Researcher: A loop proline on our target, a cupin domain-containing protein, nestles against CDR1 and CDR2 of a designed nanobody.

The target sequence is: MSEKYIFVNDLKDHSPLPENGILSRTLQNDTRTKVIQFTFAPGQELSAHTAPMPATIYIVSGEATLRLGEDTMEAAEGAFAYMTPLLEHGIQAKSEVVMLLTMIKNPPADPKP

The starting nanobody is: QVQLVETGGGLVQAGGSLRLSCAASGNTSNIDVMGWYRQAPGKQRELVAAITDDDIPAYADSVQGRFTISRDNAKNAVYLQMNSLTPEDTAVYFCNAQAMILSRNAKIYLYWGQGTQVTVSS

In silico complex, binder last:
Amino acid sequence: MSEKYIFVNDLKDHSPLPENGILSRTLQNDTRTKVIQFTFAPGQELSAHTAPMPATIYIVSGEATLRLGEDTMEAAEGAFAYMTPLLEHGIQAKSEVVMLLTMIKNPPADPKP
Amino acid sequence: QVQLVETGGGLVQAGGSLRLSCAASGNTSNIDVMGWYRQAPGKQRELVAAITDDDIPAYADSVQGRFTISRDNAKNAVYLQMNSLTPEDTAVYFCNAQAMILSRNAKIYLYWGQGTQVTVSS
């Protein structure tokens, strides 16, 4: 089965969320990209961490506090962040939050002989 | 829980090389990023290099081109080849592992080794 694209008509149309959890849904994972949708119950947090590739965060709905390196900002529907490799980041939901994370992979250079 | 054990630290002359190793044991199935941090006396711990379980590496600017990180997923190990060392690379080097649980209740766990001293003399 060849996948030339994925299409999700409405990212907010997700499985029921546990009362105190974060649902993750991997939309794409290949050698070039990883795309994950996260759905947060109010108050839930993905604590500060890093990734060795650039990534974007897009807040599809809800309100959250976003940590980007040493900066903290309030984010709501429509907020977008681009993160360089190794930037420490985290997110805490204030309401129910739907967030789209896209990680941009650069495949390794040709292996050394 | 995950335990991390570093080896390979030591004393080396400026311009020399060292190879650090870190082995993870315990519940390692969800580790997606491993890496190295360092802390020099009087300074904050800083990230040196990290690598994903599908071998995507990244490096701090200060070590780019001199250090190479690699990972052996079968052994749950990460390695740091350090070349062209200078006295400014002197620090305790800590192994780090990051596990992201992507089930119905996503969480991030961070694990740290006890550190290994690297000393570069001029």

Modeller: Every structure here is computer-generated, and every effect on binding is calculated from those structures, not measured. Numbering runs sequentially along each chain, without an antibody scheme. Each candidate is compared with its parent, the best design so far.

Researcher: The binder's Pro57, in CDR2, grazes that proline, target Pro52. What does P57A do?

Modeller: Predicted affinity rises, and this becomes the parent. Alanine also just grazes Pro52, so the contacts don't explain the gain.

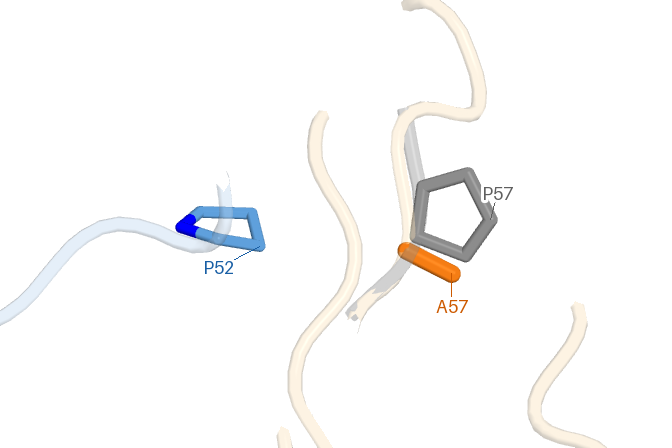
P57A beside target Pro52, with the old side chain gray, the new one orange and target residues blue. Here and below, any dashes link polar atoms that lie close in one sampled model; the text goes by what most predictions agree on, which may be fewer bonds.

Researcher: In CDR3, Ser103 hydrogen-bonds through its backbone to target Ser24. What about S103Q?

Modeller: Predicted affinity holds level, so the parent stays. Glutamine only brushes target Ile22 and Ser24, but the binder's Leu102 backbone gains a bond to Ser24, perhaps compensating.

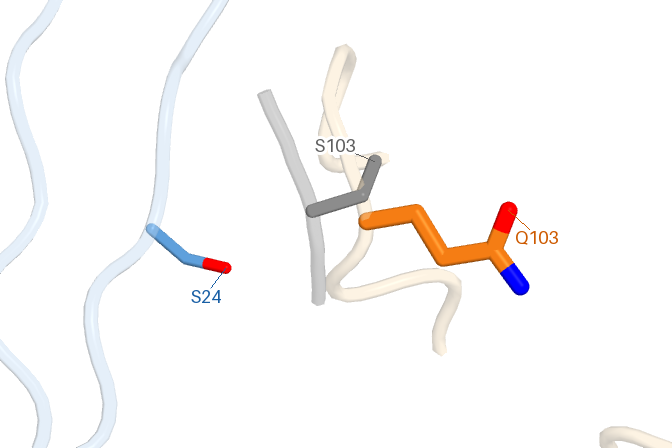
S103Q beside target Ser24.

Researcher: And V33M+R104W+N105I? Val33 in CDR1 rests on target Pro52, Arg104 skims the stretch around target Ile22, and Asn105 hydrogen-bonds to Ile22's backbone.

Modeller: The calculation strongly disfavors it. Methionine spreads across target Thr50, Ala51 and Pro52, tryptophan makes little contact, and isoleucine trades the hydrogen bond for contact with target Gly21. No single mutation can be blamed.

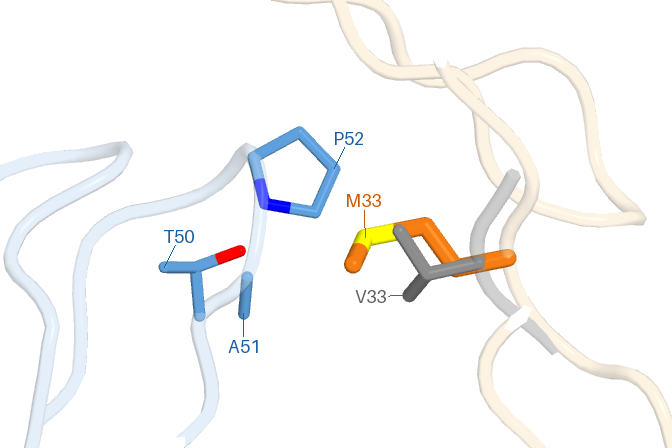
V33M with target Thr50, Ala51 and Pro52.

Researcher: Asp54 in CDR2 forms a salt bridge with target Lys105. How does D54E fare?

Modeller: It is predicted to bind more tightly and is carried forward. The bridge persists, and glutamate's extra methylene may let it reach the lysine more comfortably.

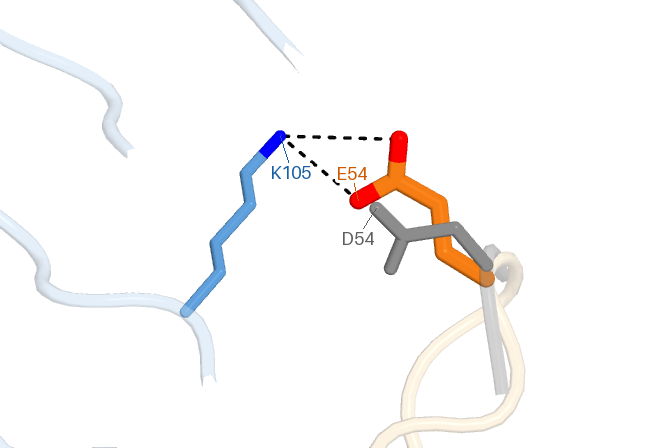
D54E beside target Lys105.

Researcher: A57P+A106D+I108A restores the proline near target Pro52 and alters CDR3. Ala106 touches target Ile22 and Phe38, while Ile108 lies against target Leu46 and His49.

Modeller: Predicted affinity falls sharply, and no reliable binding arrangement emerges. A charge among hydrophobic residues and a shortened side chain at 108 are both plausible causes.

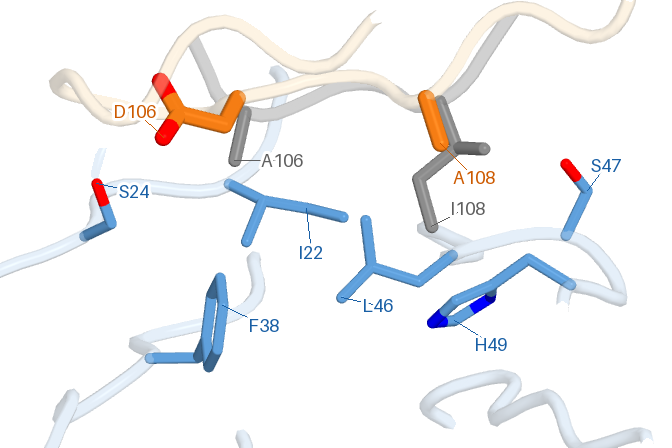
A106D+I108A laid onto the parent's pose, with target Ile22, Phe38, Leu46 and His49.

Researcher: What about E54Y+I56T+N105S? Glu54 pairs with target Lys105, Ile56 contacts that lysine and target Met53, and the binder's Asn105 bonds to target Ile22.

Modeller: This candidate is predicted to bind more weakly. Serine keeps the bond, tyrosine touches the lysine without a salt bridge, and threonine shifts to hydrogen-bond with target Asn106. The binder's Ile108 also loses target Leu46. Lost charge pairing and packing may both contribute.

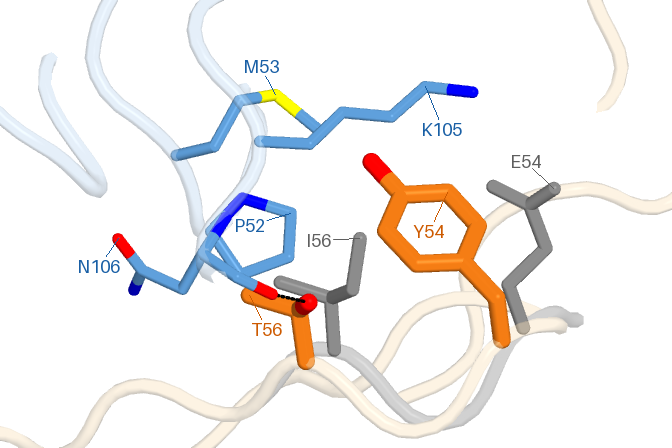
E54Y+I56T with target Met53, Lys105 and Asn106.

Researcher: Ala50 in CDR2 hardly reaches target Pro52 and Leu86. What happens with A50F?

Modeller: Predicted affinity is about the same, and the parent stands. Phenylalanine meets target Thr50 and Leu86, and the binder's Tyr37 gains a hydrogen bond to target Glu88. Added contacts need not bring a net benefit.

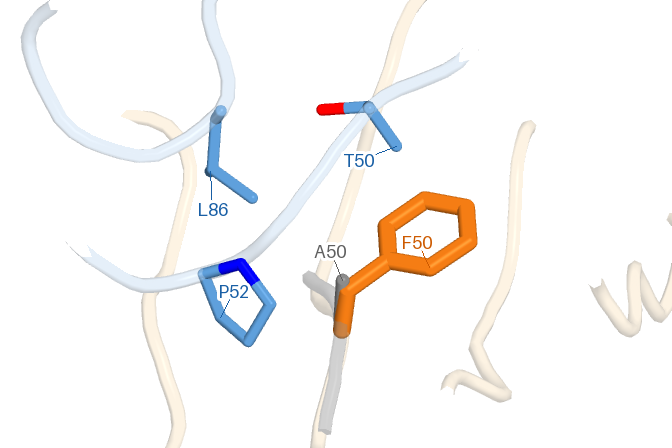
A50F with target Thr50, Pro52 and Leu86.

Researcher: Consider I51A+Q98Y+L102F. Ile51 grazes target Pro52. In CDR3, Gln98 touches target His49 and bonds to the Thr50 backbone, while Leu102 sits on target Ser24, Ile36 and Phe38.

Modeller: It is predicted to bind far more weakly. Alanine still grazes Pro52, tyrosine keeps His49 but loses the bond, and phenylalanine keeps only Ile36 and Phe38. The larger rings may fit poorly, though neither is tested alone.

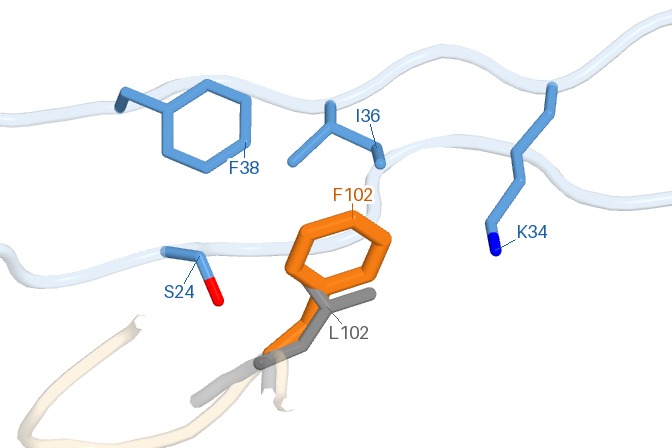
L102F with target Ser24, Lys34, Ile36 and Phe38.

Researcher: And Y59N+M100I+N105Y? Tyr59 and Met100 lightly touch target Leu86 and His49, respectively, and Asn105 bonds to target Ile22.

Modeller: The calculation has no clear preference, so the parent stays. Asn59 and Ile100 make little or no contact. Tyr105 bonds to target Asn20's backbone and lies along Gly21 and Leu23, possibly replacing what asparagine supplies.

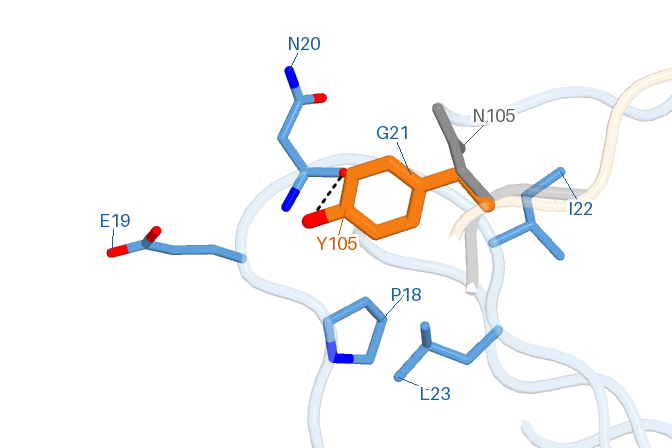
N105Y with target Asn20, Gly21, Ile22 and Leu23.

Researcher: What does I108T do alone, where isoleucine contacts target Leu46 and His49?

Modeller: Predicted affinity falls. Threonine keeps His49 but loses Leu46, suggesting that a smaller, polar side chain covers this patch less well.

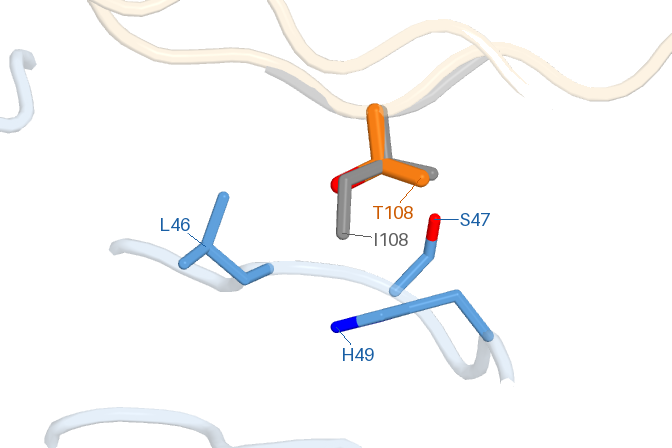
I108T with target Leu46, Ser47 and His49.

Researcher: N105D+I108S+L110F changes that isoleucine, the asparagine bonded to target Ile22, and Leu110, which skims target Ala48. What follows?

Modeller: A steep fall in predicted affinity. Aspartate loses the bond and serine scarcely reaches target Leu46 and Ser47. Phenylalanine settles against target Ala48 and His49, apparently without making up for those losses.

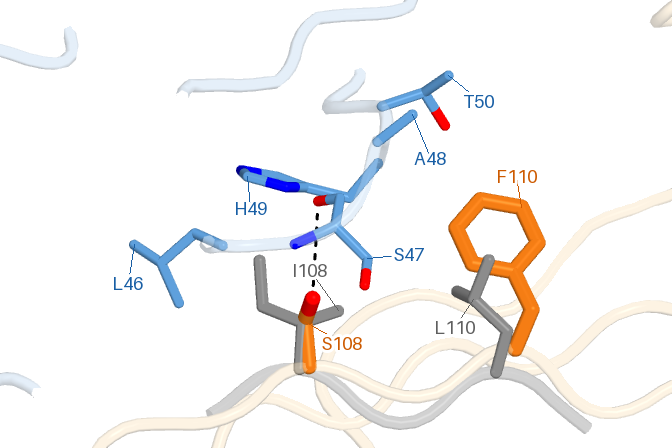
I108S+L110F with target Leu46, Ser47, Ala48 and His49.

Researcher: How about E54R+I56V+I108L? Glu54 and Ile56 both engage target Lys105, and Ile108 spans target Leu46 and His49.

Modeller: It is heavily disfavored by the calculation. Arginine puts positive charge near the lysine, valine makes only glancing contacts, and leucine misses Leu46. Repulsion and looser packing probably combine.

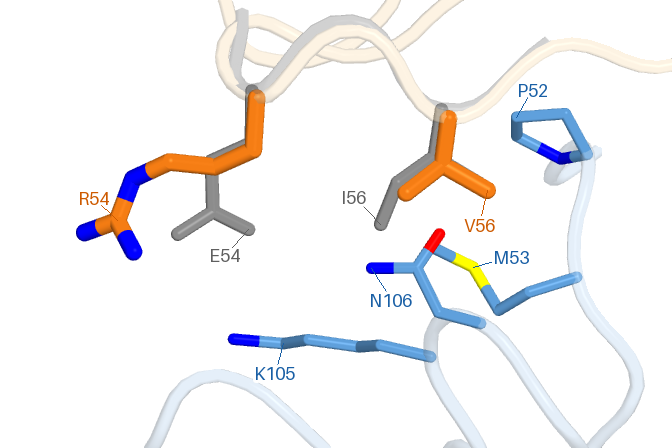
E54R+I56V with target Pro52, Met53, Lys105 and Asn106.

Researcher: Take D32W+Q98S+N105Y. Asp32 in CDR1 has no stable partner, while Gln98 and Asn105 bond to the target backbone at Thr50 and Ile22.

Modeller: The calculation favors it, making it the parent. Tryptophan lies on target Ala51, Met53 and Met103, serine has no lasting contact, and tyrosine rests on target Pro18 and Gly21. Covering the methionine patch may outweigh the lost bonds, but tryptophan's share isn't isolated.

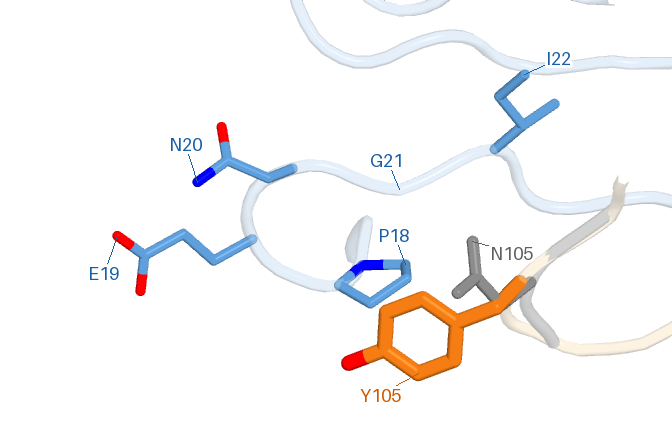
N105Y with target Pro18, Gly21 and Ile22.

Researcher: Ile51 in CDR2 only brushes target Pro52. What about I51V?

Modeller: Predicted affinity hardly moves, and isoleucine stays. Valine's contact is equally faint, so the missing carbon probably matters little.

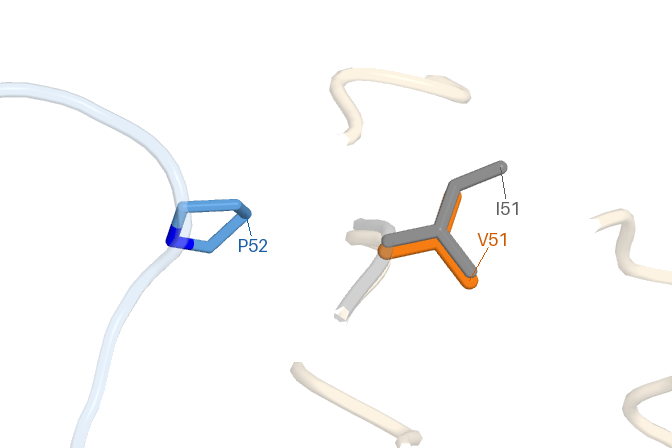
I51V beside target Pro52.

Researcher: And S103G+R104I? Ser103's backbone bonds to target Ser24, and Arg104 grazes target Pro18, Ile22 and Leu23.

Modeller: Predicted affinity rises, and both mutations join the parent. Glycine preserves the backbone bonds, while isoleucine packs against Leu23. That hydrophobic contact could explain the gain, although glycine's flexibility may also help.

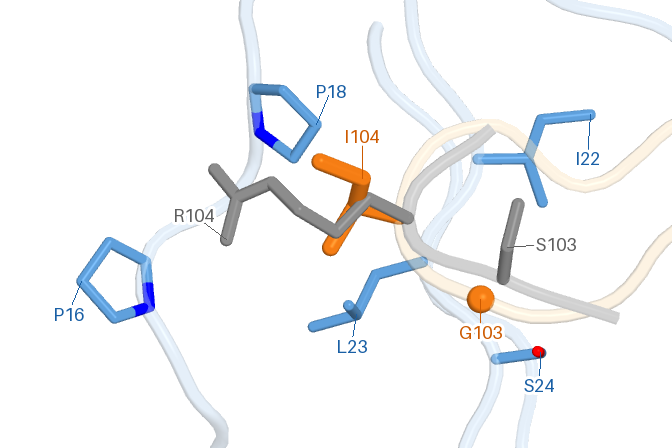
S103G+R104I with target Pro18, Ile22, Leu23 and Ser24.

Researcher: With Ile104 now on target Leu23, what does I104Y do?

Modeller: It is predicted to bind about as tightly, so the parent is unchanged. Tyrosine contacts target Pro18 instead, and the binder's Tyr105 bonds to target Glu19's backbone, seemingly an even trade.

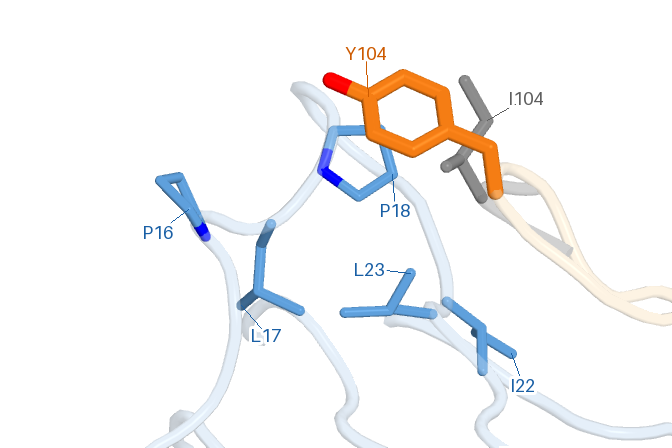
I104Y with target Pro18, Ile22 and Leu23.

Researcher: Ala106 pairs backbone to backbone with target Ile22 and sits against both it and Phe38. How does A106L fare?

Modeller: Predicted affinity falls greatly. Leucine keeps those contacts and adds target Leu46, but the binder's Leu102 loses Phe38 and its Tyr105 leaves target Pro18 and Gly21. The added bulk probably displaces the surrounding loop.

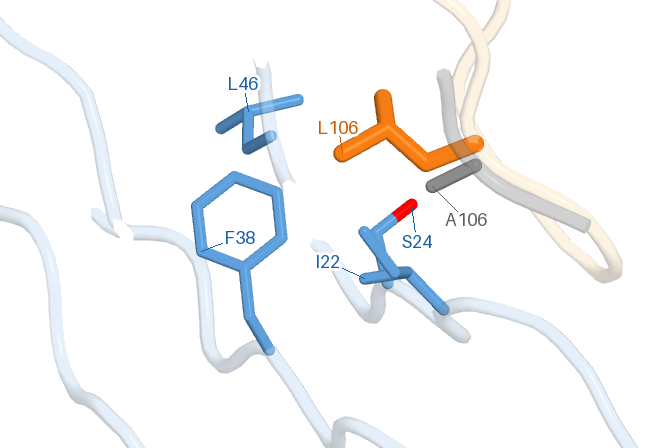
A106L with target Ile22, Ser24, Phe38 and Leu46.

Researcher: Val33 rests against target Ala51 and Pro52. What about V33S?

Modeller: It is predicted to bind more weakly. Serine retains only a faint touch on Pro52, probably being too small and polar for this surface.

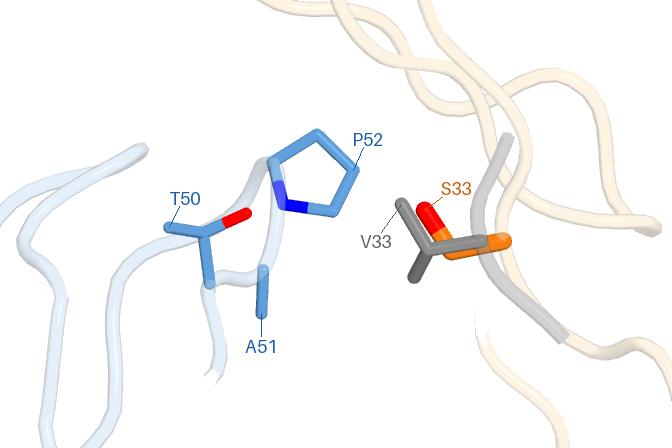
V33S with target Thr50, Ala51 and Pro52.

Researcher: Which design comes out best overall?

Modeller: The one carrying D32W+D54E+P57A+Q98S+S103G+R104I+N105Y. It is predicted to bind far more tightly than the start, with a confidently modelled interface.

Its sequence is: QVQLVETGGGLVQAGGSLRLSCAASGNTSNIWVMGWYRQAPGKQRELVAAITDEDIAAYADSVQGRFTISRDNAKNAVYLQMNSLTPEDTAVYFCNASAMILGIYAKIYLYWGQGTQVTVSS

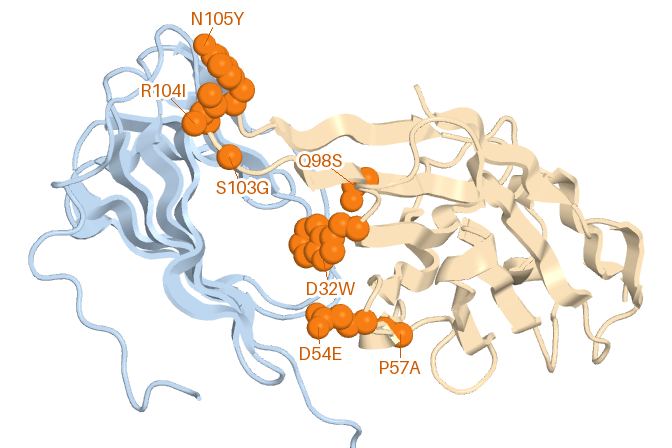
The final complex, with the target pale blue, the binder pale orange and side chains that differ from the start as orange spheres.

Researcher: So what does this target want from a binder?

Modeller: The predictions favor a CDR3 whose backbone, at 103 and 106, bonds to target Ser24 and Ile22. Around those bonds, they favor small alanine at 106, Leu102 against target Ile36 and Phe38, and isoleucine at 108 reaching both target Leu46 and His49. Binder position 104 accepts isoleucine or tyrosine.

In CDR1 and CDR2, they favor nonpolar Val33 on target Pro52, glutamate at 54 facing target Lys105, and alanine over proline at 57. Trp32 and Ile56 cover target Met53, though their support, like Leu102's, comes only from combined mutations.

The calculations argue against bulk at binder position 106 and small polar residues at 33 or 108, and, less directly, against positive charge at 54 or negative charge at 106.